Client: The target is the bacterial sulfur carrier protein ThiS: MKLTINSEERAFAQPVTTVARLLEQLGVPAARTAVELNGCVIEQHRFGESELQDGDRMEIVSFVGGG

The starting design is a 94-residue minibinder: SGELERRRRRALRRAKRLLRAMISMAEENGVSPSSARRAFMQVIRSFLSSELSDRVARKMERVVADGGLSDEEKVRRLIRAVEDLIREIEELLR

The two are predicted to dock like this:
């Protein structure tokens, strides 16, 4: 599966089914992460139901990390 | 041309929506000034012109560098700067 995340293509050896699963794999906490999927901002409570498809385009911005 | 204008307007609308979601999240979750600046500037640089991005970056750096402000005050000022930017984006979209 290939996704474009923050304008960079990223390949995943196994399909990632939802936004929530992707954030777990990236190691970022959902509570402090904003997500846009294919031009639409996804509310946090919908991360678990928001399905991903090959070729999806995302912006993922997290307040965590280097502080 | 009309295509360049449509791309620019789409980028402005996307930036506005994403920045608004980020403001709500920062208000709800307690973030450090440096992480807030980095996260906001990531979106700003991704979607907006270099001129506008550089202006906002300088404003945010002055806030973070102000030793007279608590972290809470710094974050409030950073959020204010993004709210002001959103209003500027709205004017550009009229």
């Amino acid at each position: 599966m290939k996704l474009t995340i923050n304008s960079e293509e990223r390949a995943f050896a196994q399909p990632v089914t939802t936004v929530a699963r992707l954030l777990e794999q990236l190691g970022v906490p959902a509570a402090r992460t904003a997500v846009e999927l294919n031009g639409c901002v996804i509310e946090q409570h919908r991360f678990g139901e928001s399905e991903l498809q090959d070729g999806d385009r995302m912006e993922i911005v997290s307040f965590v990390g280097g502080g | 041309s009309g295509e360049l204008e449509r791309r620019r307007r789409r980028a402005l609308r996307r930036a506005k929506r994403l920045l608004r979601a980020m403001i709500s999240m920062a208000e709800e979750n307690g973030v450090s000034p440096s992480s807030a600046r980095r996260a906001f500037m990531q979106v700003i640089r991704s979607f907006l012109s270099s001129e506008l991005s550089d202006r906002v970056a300088r404003k945010m750096e002055r806030v973070v560098a102000d030793g007279g402000l608590s972290d809470e005050e710094k974050v409030r000022r950073l959020i204010r700067a993004v709210e002001d930017l959103i209003r500027e984006i709205e004017e550009l979209l009229r």

Consultant: Every structure and binding outcome here is a computational estimate, and none has been measured.

Client: What happens in the first round, with p.Met22Leu + p.Ser46Thr + p.Ser50Arg?

Consultant: Predicted affinity is higher, and this design becomes the incumbent. In the binder's first helix, Leu22 keeps methionine's contacts with target Val61 and Phe63 and adds Ala34, while binder Leu18 gains target Glu36. Thr46, like serine, only grazes target Glu59, and position 50 has no steady contact before or after. Leucine plausibly suits this nonpolar patch, but no mutation can be credited alone.

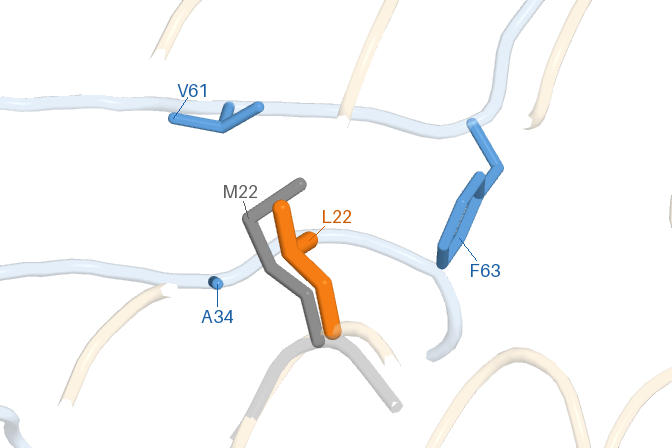
Binder p.Met22Leu with target Ala34, Val61 and Phe63, showing the old side chain in gray, the new one in orange and target residues in blue. Dashes in these pictures mark polar contacts in a single prediction; the text goes by what most predictions agree on, which may be fewer bonds.

Client: How does p.Leu18Gln fare, one helical turn earlier?

Consultant: It scores far below the incumbent. Leu18 rests against target Glu36 and Val41, whereas with glutamine the binder has no reliable predicted placement. A polar amide is probably a poor substitute for hydrocarbon beside the valine.

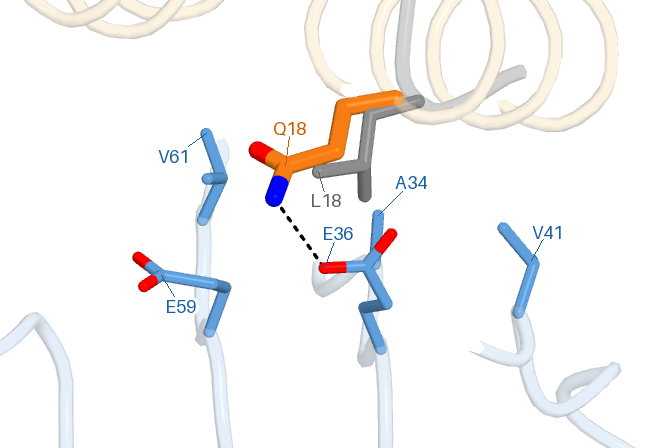
Binder p.Leu18Gln with target Ala34, Glu36, Val41, Glu59 and Val61.

Client: And p.Arg14Lys + p.Ser32Ala + p.Val43Ile?

Consultant: The set is predicted to be severely damaging, leaving the binding mode uncertain. In the incumbent, Arg14 forms a salt bridge with target Glu36, the loop residue Ser32 brushes target Gly66, and Val43 in the second helix meets target Val61. Lysine keeps the charge with a shorter reach, alanine drops a hydroxyl and isoleucine adds bulk. These look conservative, and their effects cannot be separated.

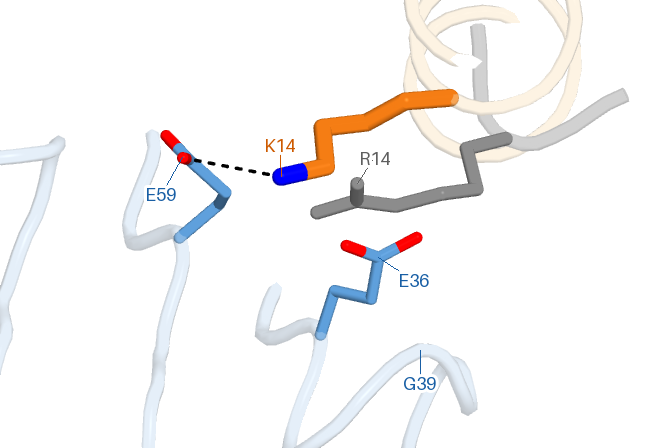
Binder p.Arg14Lys with target Glu36, Gly39 and Glu59.

Client: What about p.Arg14Leu + p.Met25Ala + p.Ser35Leu?

Consultant: Predicted affinity is much lower, and no dependable complex emerges. Leucine cannot reproduce Arg14's salt bridge, or the hydrogen bond that Ser35 now makes to the backbone of target Val64. Alanine removes most of the Met25 side chain, which spans target Arg32, Thr33, Ala34 and Phe63. Any of these losses could contribute.

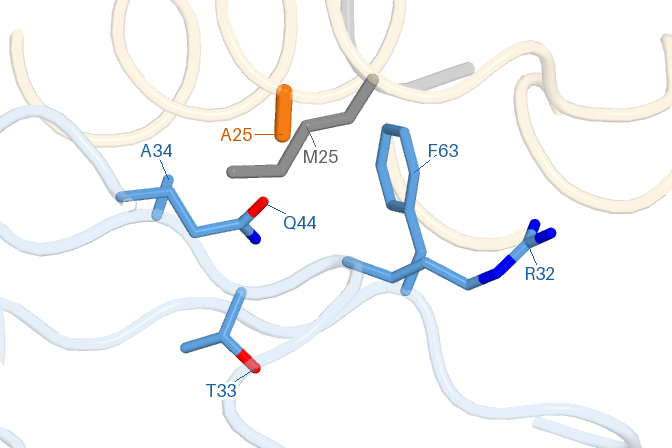
Binder p.Met25Ala with target Arg32, Thr33, Ala34, Gln44 and Phe63.

Client: What does p.Ala21Ile do in the first helix?

Consultant: It is expected to hurt. Ala21 sits just within reach of target Ala34 and Val41. Isoleucine settles against Val41, as does binder Arg17, but binder Leu22 loses target Ala34. The extra bulk may shift the helix, gaining contact in one place at a cost in another.

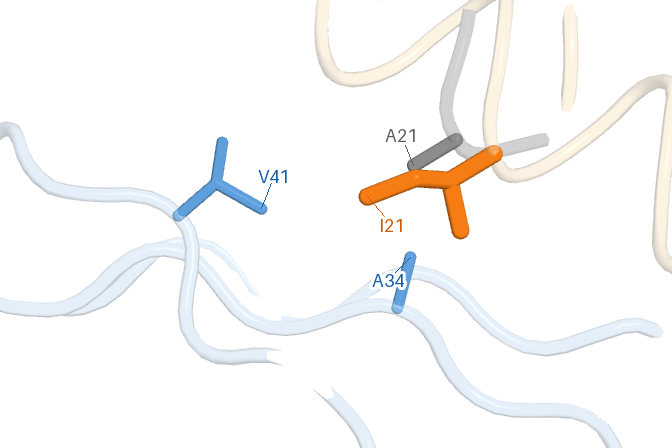
Binder p.Ala21Ile with target Ala34 and Val41.

Client: And p.Thr46Ile, in the second helix?

Consultant: The modelled interface deteriorates. Both side chains only skim target Glu59, so the contacts do not explain the decline.

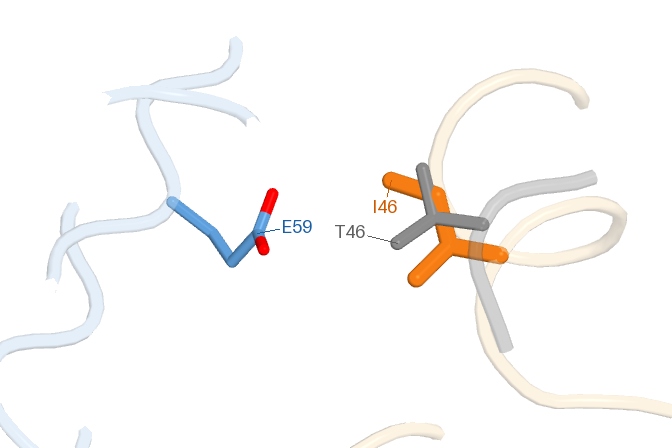
Binder p.Thr46Ile with target Glu59.

Client: How does p.Ala26Val compare?

Consultant: It is predicted to be strongly damaging. Valine still touches target Phe63, as alanine does, but binder Leu22 loses target Ala34 and binder Val43 loses target Val61. I infer that space beside the ring is tight, and that a branched side chain here disturbs the fit of both helices.

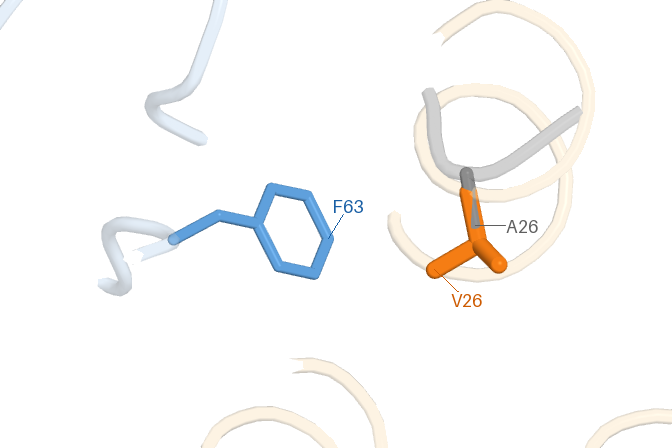
Binder p.Ala26Val with target Phe63.

Client: What comes of p.Leu18Tyr + p.Ser35Gly + p.Ala36Val?

Consultant: The combination scores far below the incumbent, with no trustworthy arrangement of the two chains. Tyrosine brings a large ring to where Leu18 meets target Glu36 and Val41. Glycine removes the Ser35 hydroxyl that bonds to the target backbone, and valine enlarges Ala36, which lies at the edge of target Phe63. Crowding and the missing bond are both possible causes.

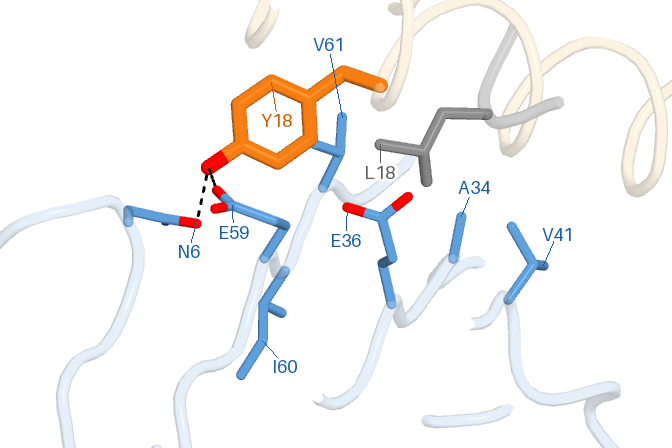
Binder p.Leu18Tyr with target Asn6, Ala34, Glu36, Val41, Glu59, Ile60 and Val61.

Client: What is the prediction for p.Gln42Leu?

Consultant: Predicted affinity falls sharply. From the second helix, Gln42 hydrogen-bonds to the backbone of target Ile60 and lies against Val61; with leucine, the model cannot place the binder with any certainty. Leucine could offer nonpolar contact but no hydrogen bond, which suggests that the amide helps anchor the helix to this strand.

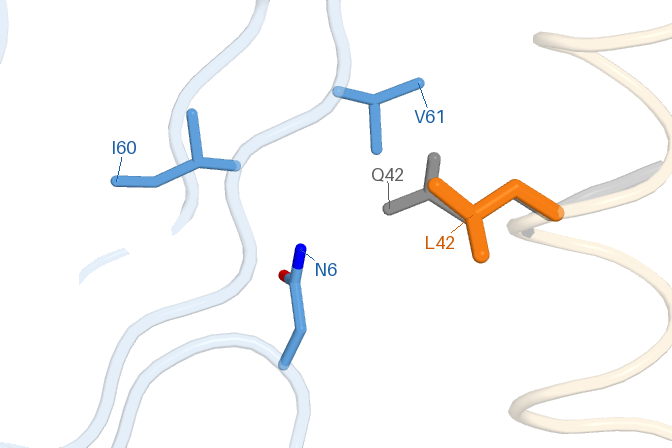
Binder p.Gln42Leu with target Asn6, Ile60 and Val61.

Client: And p.Met25Ile?

Consultant: The modelled interface improves, making this the new incumbent. Isoleucine retains methionine's contacts with target Arg32, Thr33, Ala34 and Phe63 and adds Gln44. A compact, less flexible hydrophobic side chain seems to fill this site better. The gain comes even though binder Ser35 loses its hydrogen bond to the backbone of target Val64.

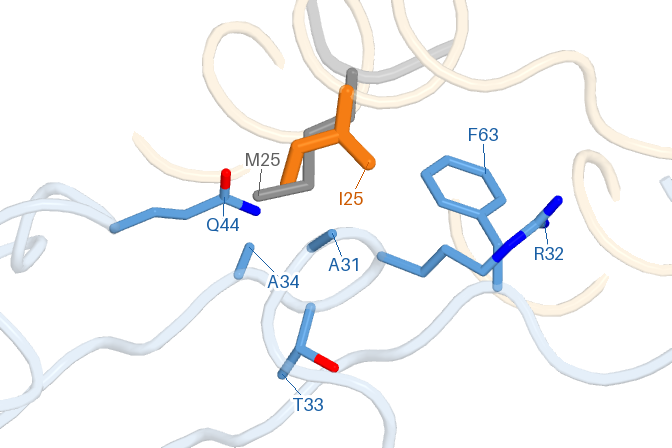
Binder p.Met25Ile with target Ala31, Arg32, Thr33, Ala34, Gln44 and Phe63.

Client: Where does p.Arg14Asn stand?

Consultant: It scores below the incumbent. Asparagine still touches target Glu36, but a neutral hydrogen bond replaces the salt bridge. Elsewhere, binder Ser35 regains its bond to target Val64, and the backbone of binder Gly30 loses one to target Arg32. Arginine's charge and reach probably suit the glutamate better, though those other shifts may also matter.

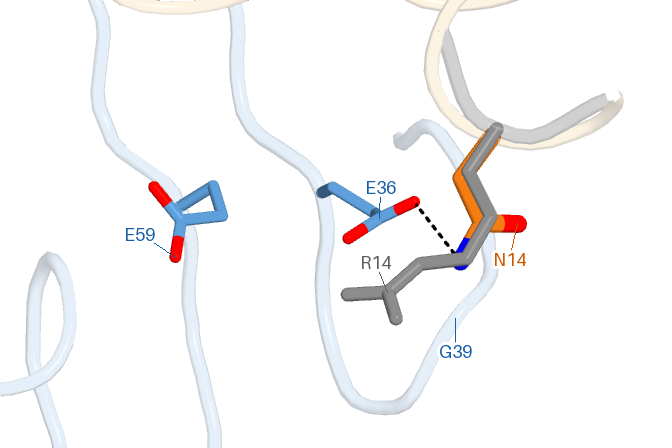
Binder p.Arg14Asn with target Glu36, Gly39 and Glu59.

Client: What does p.Ala36Ser do?

Consultant: It is predicted to be tolerated, scoring about level with the incumbent, which stays. Binder Ala36 now lies against target Phe63, and serine does the same. The position apparently has room for a hydroxyl but gains nothing from it.

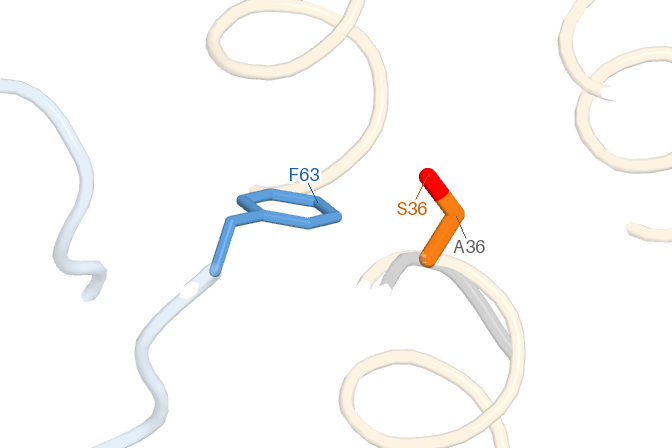
Binder p.Ala36Ser with target Phe63.

Client: How about p.Leu22Glu?

Consultant: That is expected to hurt badly, and the predicted docking becomes unreliable. Leu22 nestles among target Ala34, Val61 and Phe63. Burying a carboxylate there would strip it of water without supplying a compensating charge, a likely reason for the result.

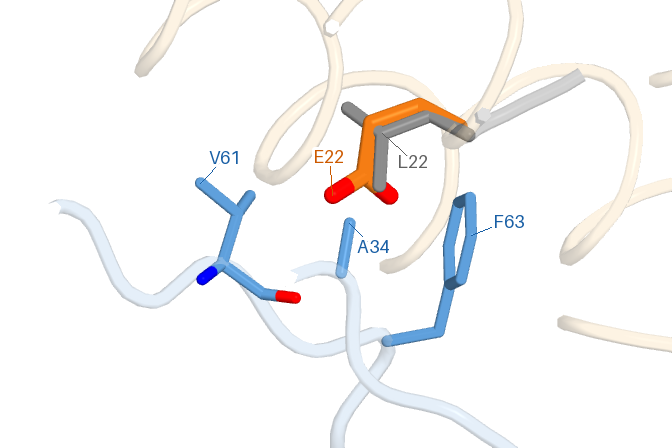
Binder p.Leu22Glu laid onto the earlier design's pose, with target Ala34, Val61 and Phe63.

Client: And p.Ile25Phe + p.Ala39Leu + p.Val43Leu?

Consultant: Predicted affinity is far lower, with no well-defined complex. Binder Ile25 and Ala39 both contact target Phe63, and binder Val43 contacts target Val61. All the replacements are hydrophobic but larger, so overfilling is a reasonable guess, although it cannot be traced to one position.

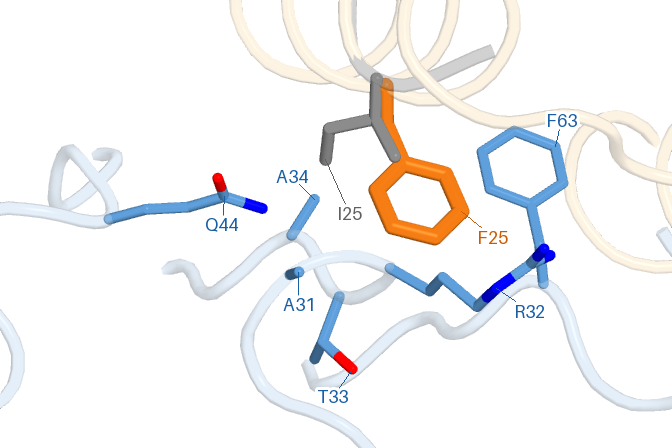
Binder p.Ile25Phe laid onto the earlier design's pose, with target Ala31, Arg32, Thr33, Ala34, Gln44 and Phe63.

Client: What happens with p.Leu22Gln + p.Ala39Tyr + p.Gln42His?

Consultant: The modelled interface deteriorates drastically, and the binder's position is left unresolved. Glutamine puts a polar group in Leu22's nonpolar site, tyrosine needs far more room than Ala39 beside target Phe63, and histidine may not reproduce Gln42's bond to the target Ile60 backbone. This echoes the single mutations at 22 and 42 without isolating a cause.

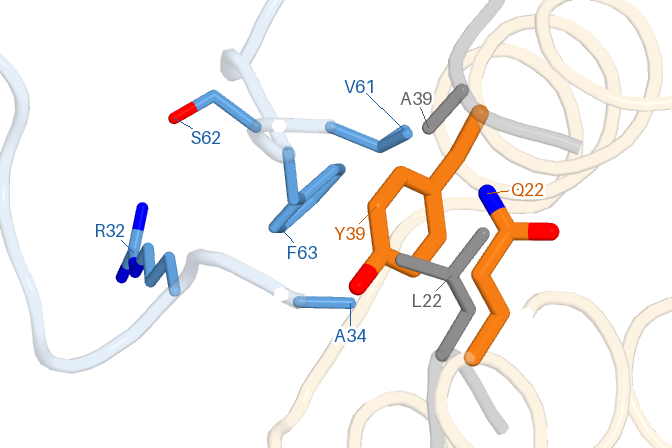
Binder p.Ala39Tyr and p.Leu22Gln with target Arg32, Ala34, Val61, Ser62 and Phe63.

Client: What about p.Ser32Thr, in the binder's loop?

Consultant: Predicted affinity is essentially unchanged, so the incumbent stays. Serine now brushes target Gly67, while threonine brushes Gly65 and Gly66. Such glancing contact with the target's glycine tail seems to leave little riding on an extra methyl group.

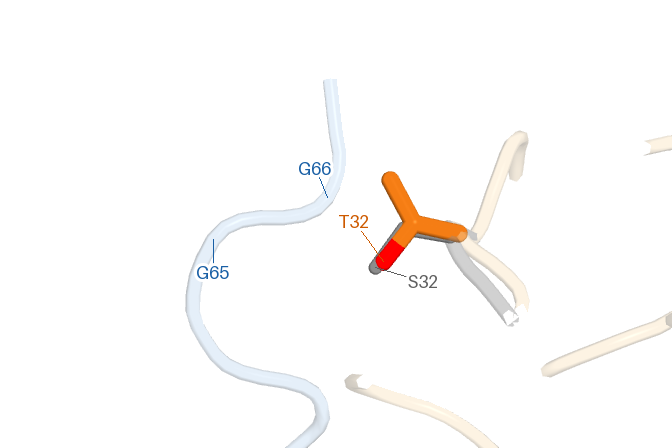
Binder p.Ser32Thr with target Gly65 and Gly66.

Client: How does p.Ile25Gln fare?

Consultant: It scores far below the incumbent. Glutamine hydrogen-bonds to target Gln44 and the backbone of target Arg32, and binder Arg38 gains a bond to the target Phe63 backbone. Gln25 still lies against target Arg32 and Phe63, but loses isoleucine's packing with Thr33, Ala34 and Gln44. The new bonds apparently cannot repay the loss of a close hydrophobic fit.

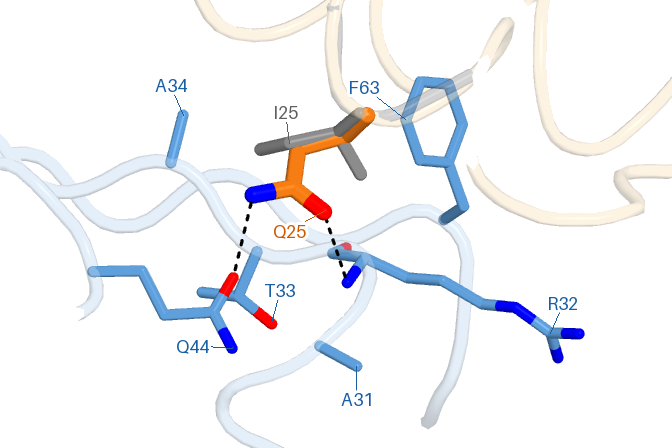
Binder p.Ile25Gln with target Ala31, Arg32, Thr33, Ala34, Gln44 and Phe63.

Client: And p.Leu18Ile?

Consultant: It is predicted to be tolerated, with no clear gain to displace the incumbent. Isoleucine keeps the contact with target Glu36 and gives up Val41. Set beside the glutamine result, this suggests that a medium-sized hydrophobic side chain matters more here than that particular contact.

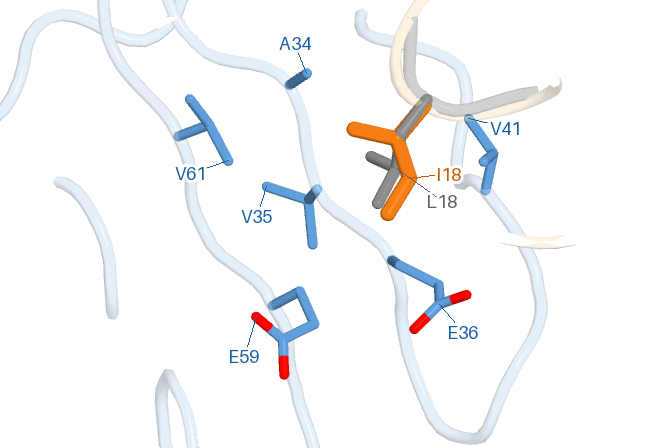
Binder p.Leu18Ile with target Ala34, Val35, Glu36, Val41, Glu59 and Val61.

Client: Which design is best overall?

Consultant: The one carrying p.Met22Leu + p.Met25Ile + p.Ser46Thr + p.Ser50Arg. It scores far above the start, and its interface is predicted with confidence.

Its sequence is: SGELERRRRRALRRAKRLLRALISIAEENGVSPSSARRAFMQVIRTFLSRELSDRVARKMERVVADGGLSDEEKVRRLIRAVEDLIREIEELLR

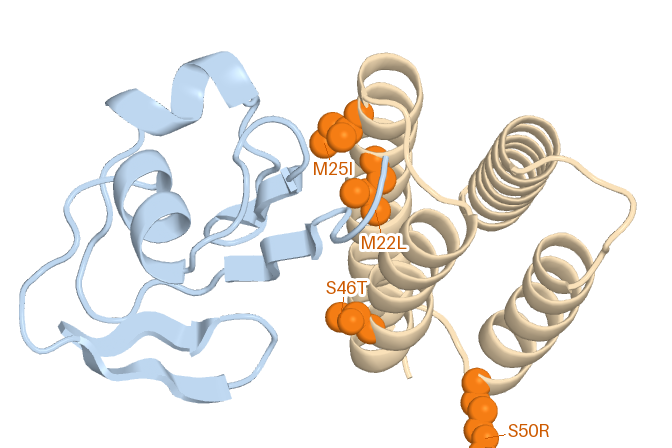
The final complex, with the target in pale blue, the binder in pale orange and side chains that differ from the start as orange spheres.

Client: So what does this target want from a binder?

Consultant: The predictions favor a closely fitted hydrophobic surface over target Ala34, Val61 and Phe63. On the binder, that means leucine at 22, isoleucine at 25, and leucine or isoleucine at the neighbouring site, 18. Small residues are favored around target Phe63: alanine at binder 26, and alanine or serine at 36. Binder Ala39 and Val43 also line this patch, though they change only in combinations, so their size limits are less certain.

Around that core, the predictions favor binder Arg14 pairing with target Glu36, and binder Gln42 bonding to the backbone of target Ile60. The final model also has binder Asn29, Gly30 and Val31 hydrogen-bonding to target Ala31, Arg32 and Gly67 respectively, and binder Phe47 against target Glu59, but no round tests those positions.

The binder changes they disfavor are polar or charged side chains at 18, 22 and 25, extra bulk at 21 and 26, isoleucine at 46, and giving up the salt bridge at 14 or the hydrogen bond at 42. Added hydrogen bonds are not expected to help when they cost the core its fit.